# Substitutions in a minibinder against a bacterial AIG2-like protein

The target was a bacterial gamma-glutamylcyclotransferase AIG2-like domain-containing protein. Its site combined several loops with neighbouring strand and helix residues, and faced two helices of a 91-residue minibinder.

Target sequence: MRLKVFVYGTLKPGECNYQSYCADKVVEAKKAYTWGELYHLPLGYPALTQGNRKAIGFLLTFADEGVLERLDELEDYHPQRSPQENEYERHKLLVYDLSGEPLGEAWGYLMALEKVRQLGGVLVPSGWWTTIGY

Starting binder sequence: GAEEIVRRIEAIQAMIEEQKQYVRDQLVVLREAIRELQRVRREGASGEEIDRAENRVGLLIRRIKRLLRTIENYHKLIPDLLDELEEVLDQ

Predicted starting complex, target first:
Amino acid sequence: MRLKVFVYGTLKPGECNYQSYCADKVVEAKKAYTWGELYHLPLGYPALTQGNRKAIGFLLTFADEGVLERLDELEDYHPQRSPQENEYERHKLLVYDLSGEPLGEAWGYLMALEKVRQLGGVLVPSGWWTTIGY
Amino acid sequence: GAEEIVRRIEAIQAMIEEQKQYVRDQLVVLREAIRELQRVRREGASGEEIDRAENRVGLLIRRIKRLLRTIENYHKLIPDLLDELEEVLDQ
Repeated sequence: MRLKVFVYGTLKPGECNYQSYCADKVVEAKKAYTWGELYHLPLGYPALTQGNRKAIGFLLTFADEGVLERLDELEDYHPQRSPQENEYERHKLLVYDLSGEPLGEAWGYLMALEKVRQLGGVLVPSGWWTTIGY
Repeated sequence: GAEEIVRRIEAIQAMIEEQKQYVRDQLVVLREAIRELQRVRREGASGEEIDRAENRVGLLIRRIKRLLRTIENYHKLIPDLLDELEEVLDQ
């Protein structure tokens, strides 16, 4: 079965982690959105929370399900640790193309709003994060 | 154009320097967390309190490792951009 991951930050095509974690394994990348609120953290990377704004990114499709374990390592998510001990939590998200048509479910990495606030996160109103020009 | 590629390289270099500052800031926080862990162990705090202090140190170490990896990945973009620049200048 193919692995689908919604990415909105450093894993997007053109961002710093795409080449190392995604590029040689991705079979399809499609611009998409999910419902949520996107924040920039003073630590230099973004976070997605639950919410009713459009968070824009890419739906990445991988033929190799082993990629998920590497992404979990990058995002510091471990299923056996409590959420407070993880940097991000992995969730299933509903994903849509830019016209609003459903693309189905994909994995995504979220951060609790309380943690975003503790880290000093600033809302990205456009819903589009980029390292250089957010 | 060639000037745009150079600006992209310069922007990546500026981002790398900013990420290095985040690492330095997080190292200060880590030092404080280590001191707190040592304090609670010395004072015989509850097992739950010790666990929380240990988990905070662990999270900070993993965060710093991730920030350092991000810096490395930014560095890797520059040679590719320089190759692109050479291609543009050869036309």

All structures and outcomes described here were computed predictions, not experimental measurements.

## Helix 1 and the surface around target L43

The first design substituted Y to A at position 22, in binder helix 1. The tyrosine had rested against target P42, L43 and G44 and hydrogen-bonded to the P42 backbone. In this mutant, predicted binding was greatly enhanced. A22 touched only target L43, but binder M15 now reached target H40 and G44, and binder E18 hydrogen-bonded to that histidine. Removing the ring probably let the helix settle closer. This became the working design.

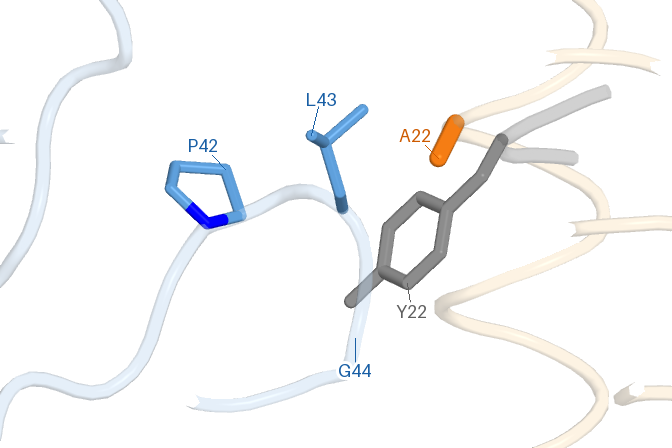
Y to A at position 22 beside target P42, L43 and G44, with the old side chain gray, the new one orange and target residues blue. Dashes in these pictures mark polar contacts in a single prediction; some don't hold up in repeat predictions, and the text doesn't count them.

The next design changed M to Y at position 15, where methionine had contacted target H40, G44 and T131. The binder ended up binding far worse in the prediction. Y15 hydrogen-bonded to the target G44 backbone but left H40. Binder E18 also lost target H40, and binder Q19 shifted from target G44 to L43. A rigid ring apparently fitted less well than flexible methionine.

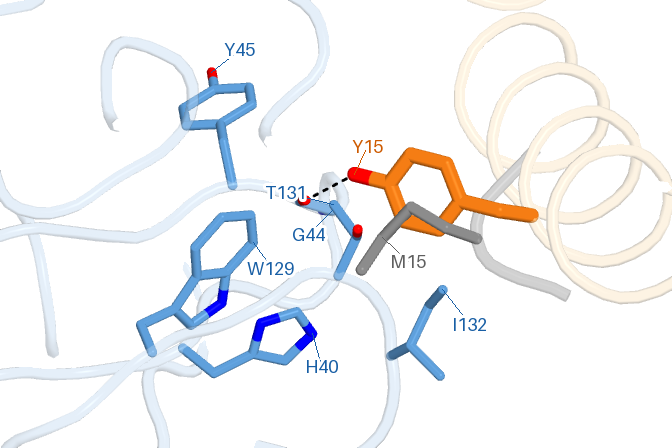
M to Y at position 15, near target H40, G44 and T131.

Three substitutions then came together: I to S at position 12, D to R at position 51 and L to I at position 67. I12 had touched target T131; on helix 2, D51 had no stable partner and L67 had lain against target L43 and Y45. Relative to the working design, the combination raised predicted affinity, and all three were carried forward. S12 only grazed target T131, R51 remained unengaged, and I67 kept target L43 alone. Binder R63 gained packing against target E87, and binder Y74 a hydrogen bond to target T131. No single substitution could be credited.

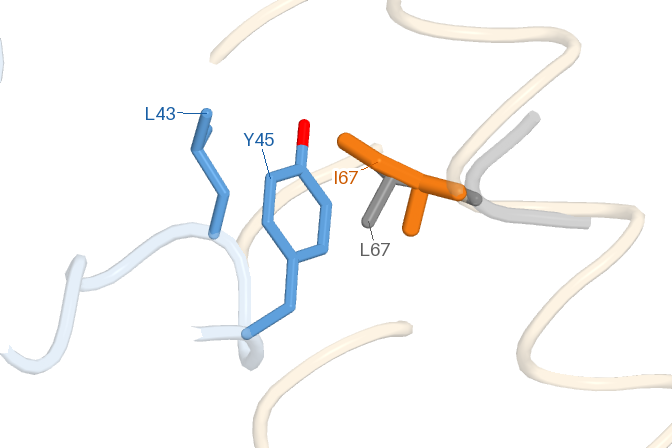
L to I at position 67, near target L43 and Y45.

Another design combined M to S at position 15, N to Y at position 55 and R to L at position 66. M15 had contacted target H40, G44, T131 and Y134, and N55 had hydrogen-bonded to target E85. R66 had engaged target Y45, L74 and Y88 and formed a salt bridge with E75. With these substitutions, the modelled binder appeared to bind less tightly. S15 merely brushed target T131, Y55 met target E85 without a hydrogen bond, and L66 kept only nonpolar contact with target Y45 and L74. Lost packing, lost polar bonds or both could have been responsible.

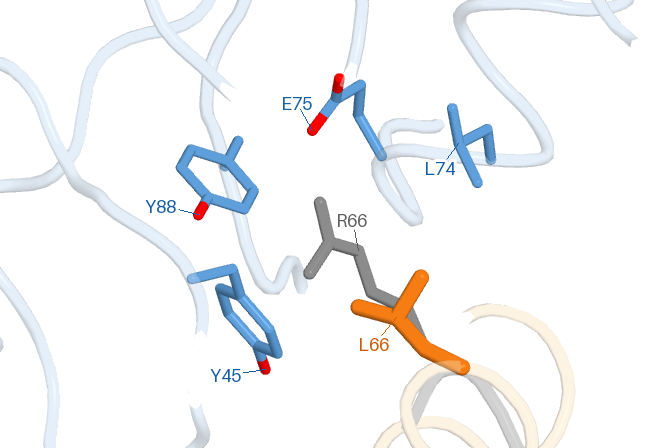
R to L at position 66, near target Y45, L74, E75 and Y88.

A to M at position 22 replaced the alanine lying against target L43. Predicted binding of this mutant was greatly diminished. M22 added contact with target P42, but binder M15 lost target H40 and G44, and binder E18 lost its bond to the histidine. These contacts had also been absent with tyrosine here, suggesting that bulk held helix 1 away from the target.

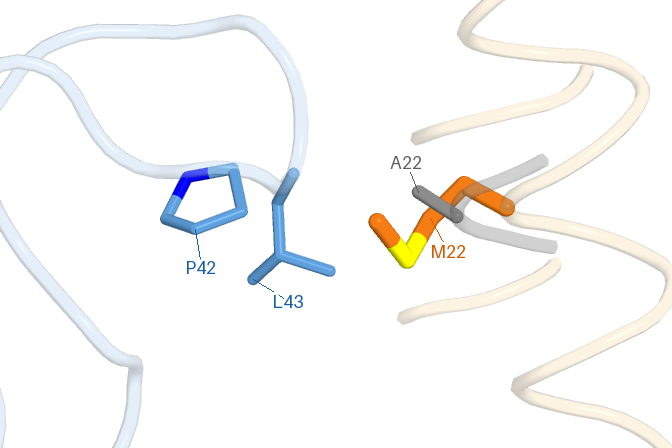
A to M at position 22, near target P42 and L43.

The following design carried E to Q at position 4, L to K at position 59 and I to T at position 67. E4 had skimmed target I132, while L59 and I67 had leaned on target E85 and L43, respectively. The binder ended up with far worse predicted binding. It could not be placed reliably on the target, so no contacts explained the result. Reduced hydrophobic surface on helix 2 was one possibility.

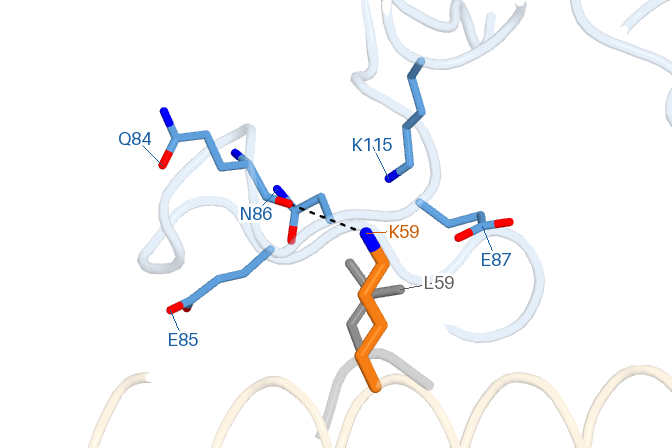
L to K at position 59, near target E85, E87 and K115.

I to F at position 67 altered only the residue resting on target L43 from helix 2. Against the working design, it sharply lowered predicted affinity. Again, no dependable bound arrangement emerged. The ring may have been too large for a space that accepted leucine and isoleucine.

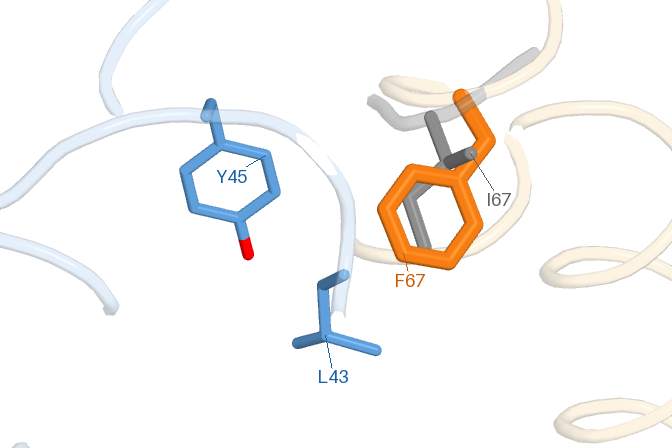
I to F at position 67, near target L43 and Y45.

M to Y at position 15 recurred in the current working design, where methionine touched target H40, G44, T131 and Y134. With tyrosine, the modelled binder appeared to bind far less tightly. Y15 again bonded to the target G44 backbone but lost H40 and Y134, while binder R8 lost target G14 and I132, and binder A11 lost target T131. The new bond seemingly could not offset a poorly seated helix.

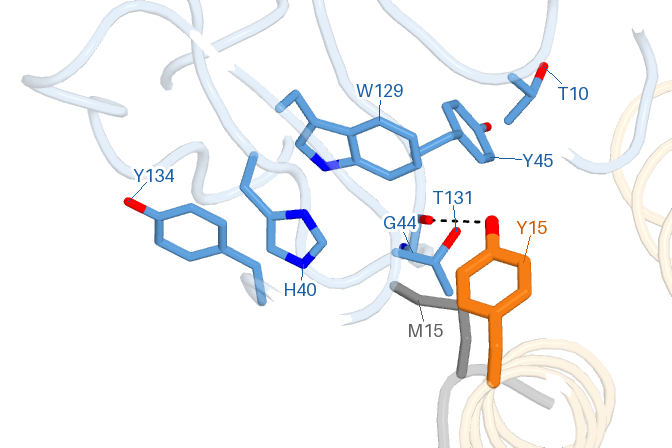
M to Y at position 15, near target H40, G44, T131 and Y134.

## The region around target C16 and T131

T to D at position 70 changed a helix 2 residue that had only lightly touched target C16 and N17. Predicted binding of the mutant was enhanced, and it became the working design. D70 settled against target C16 and hydrogen-bonded to N17. Nearby, binder R66 exchanged its hydrogen bond to target Y45 for one to T10. The carboxylate, a strong hydrogen-bond acceptor, probably suited this polar loop better than threonine did.

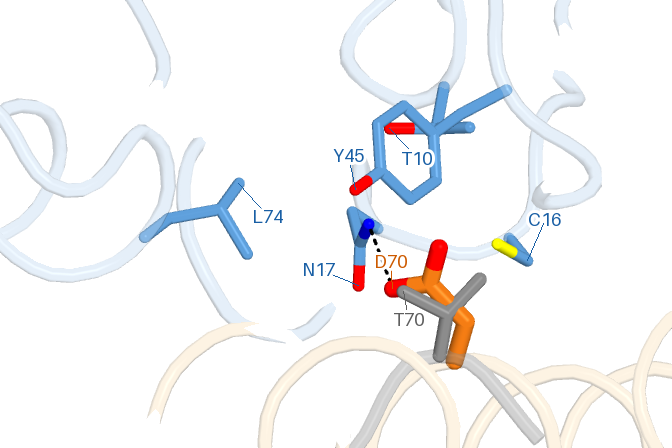
T to D at position 70, near target T10, C16 and N17.

Y to K at position 74 replaced a ring that had contacted target C16 and hydrogen-bonded to T131. The binder was predicted to bind about as well as before, and the substitution was not kept. K74 retained only target C16, while binder M15 gained target Y134. The tyrosine's link to target T131 therefore seemed dispensable.

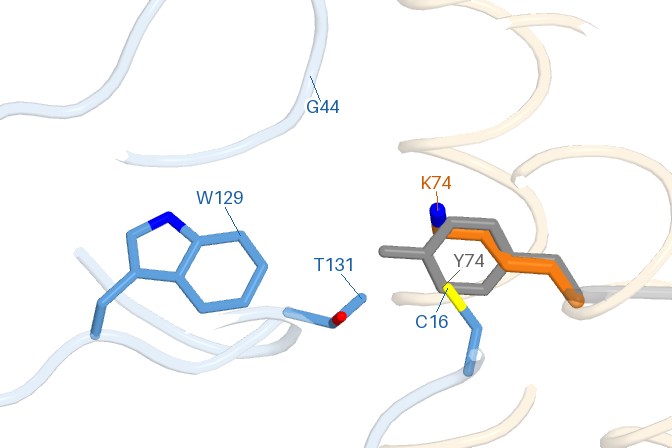
Y to K at position 74, near target C16 and T131.

A to S at position 11 added a hydroxyl where helix 1 met target T131 and I132. Predicted affinity stayed at the level of the working design, which kept alanine. S11 hydrogen-bonded to the target T131 backbone but lost I132, plausibly an even exchange.

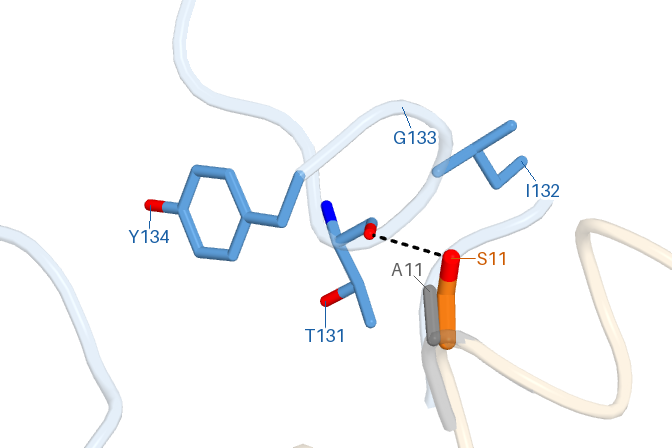
A to S at position 11, near target T131 and I132.

## The helix faces along target L43, C16 and I132

The next design substituted I to Y at position 67, where isoleucine had contacted target L43. With this change, the modelled binder appeared to bind much less tightly. Y67 still reached target L43, but binder E18 lost its bonds to target H40 and Y134, and binder Q19 lost target G44. Together with the phenylalanine result, this suggested that a ring here crowded the interface and disturbed the neighbouring helix.

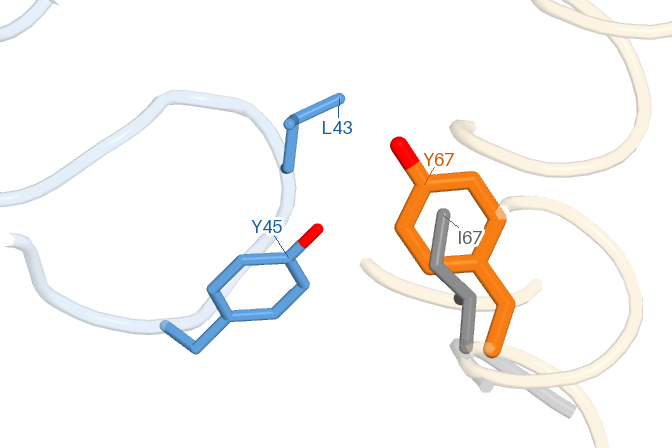
I to Y at position 67, near target L43 and Y45.

L to E at position 77 replaced a helix 2 leucine in glancing contact with target G14 and C16. Predicted binding of the mutant was preserved, and the working design was unchanged. E77 only skirted target E15 and C16, so the position was probably too peripheral for its charge to matter.

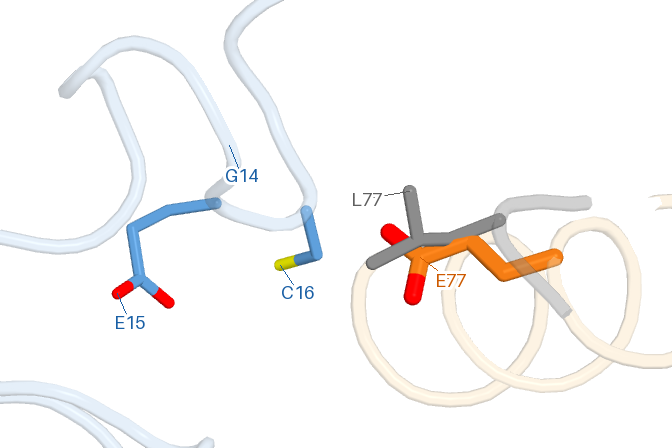
L to E at position 77, near target G14, E15 and C16.

E to L at position 4 changed a residue early in helix 1 that had scarcely reached target I132. The binder ended up with about the same predicted binding, and glutamate was retained. L4 found no lasting partner, so its hydrophobic surface presumably had nothing to bury against.

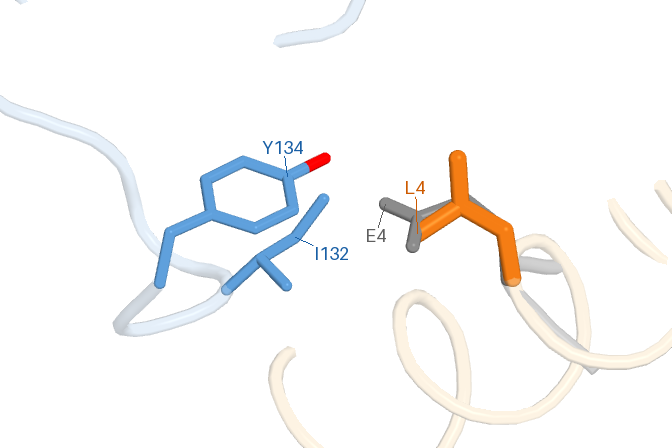
E to L at position 4, near target I132 and Y134.

## Helix 2 and the acidic surface

N to R at position 55 replaced the asparagine hydrogen-bonded to target E85. Compared with the working design, it kept predicted affinity at baseline and was not carried forward. R55 formed a salt bridge with the same glutamate. One polar interaction had replaced another, perhaps with little net gain because water competed for both charges.

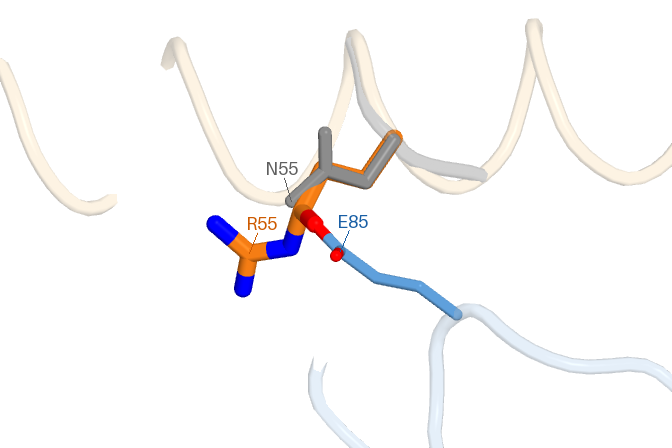
N to R at position 55, near target E85.

R to F at position 66 replaced an arginine that had lain along target Y45 and L74, hydrogen-bonded to T10 and the L74 backbone, and paired with E75. With phenylalanine, the modelled binder appeared to bind far less tightly. F66 touched target Y45, E75, E87 and Y88 but made no polar bonds. Packing alone apparently could not replace arginine among these acidic residues, consistent with the earlier design containing L66.

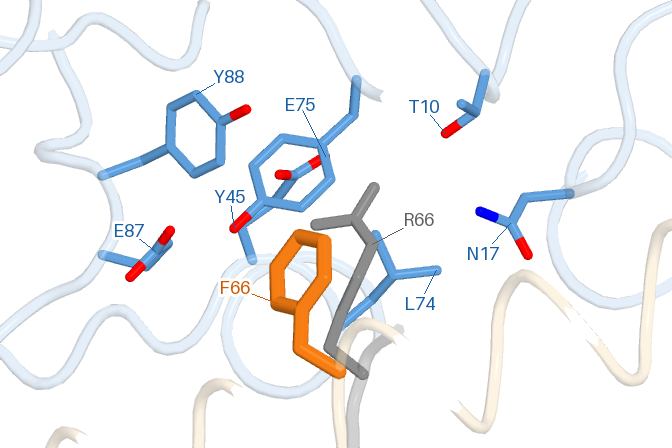
R to F at position 66, near target T10, Y45, L74, E75, E87 and Y88.

## The interface as a whole

The best design of the series carried Y to A at position 22, I to S at position 12, D to R at position 51, L to I at position 67 and T to D at position 70. Its predicted binding was far better than that of the start, and its interface was modelled with confidence.

Final binder sequence: GAEEIVRRIEASQAMIEEQKQAVRDQLVVLREAIRELQRVRREGASGEEIRRAENRVGLLIRRIKRILRDIENYHKLIPDLLDELEEVLDQ

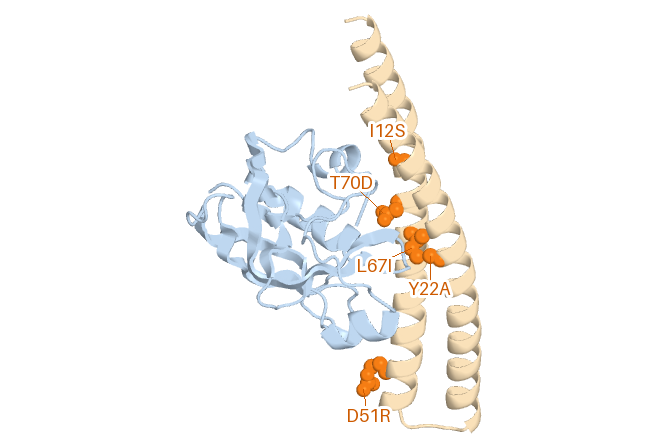
The final complex, with the target pale blue, the binder pale orange and side chains that differ from the start as orange spheres.

The predictions favored a close fit along target H40 to Y45, with a small residue at binder position 22, flexible methionine at 15 and a branched aliphatic residue at 67. They also favored arginine at 66, facing target T10, L74 and E75, and aspartate at 70, facing target N17. Binder positions 4, 11, 55, 74 and 77 each tolerated the single substitution tested, without benefit. The changes to avoid were bulk at 22, aromatic rings at 15 or 67, and a nonpolar residue at 66. In these models, an added local contact was worth little when the rest of helix 1 lost its hold on the target.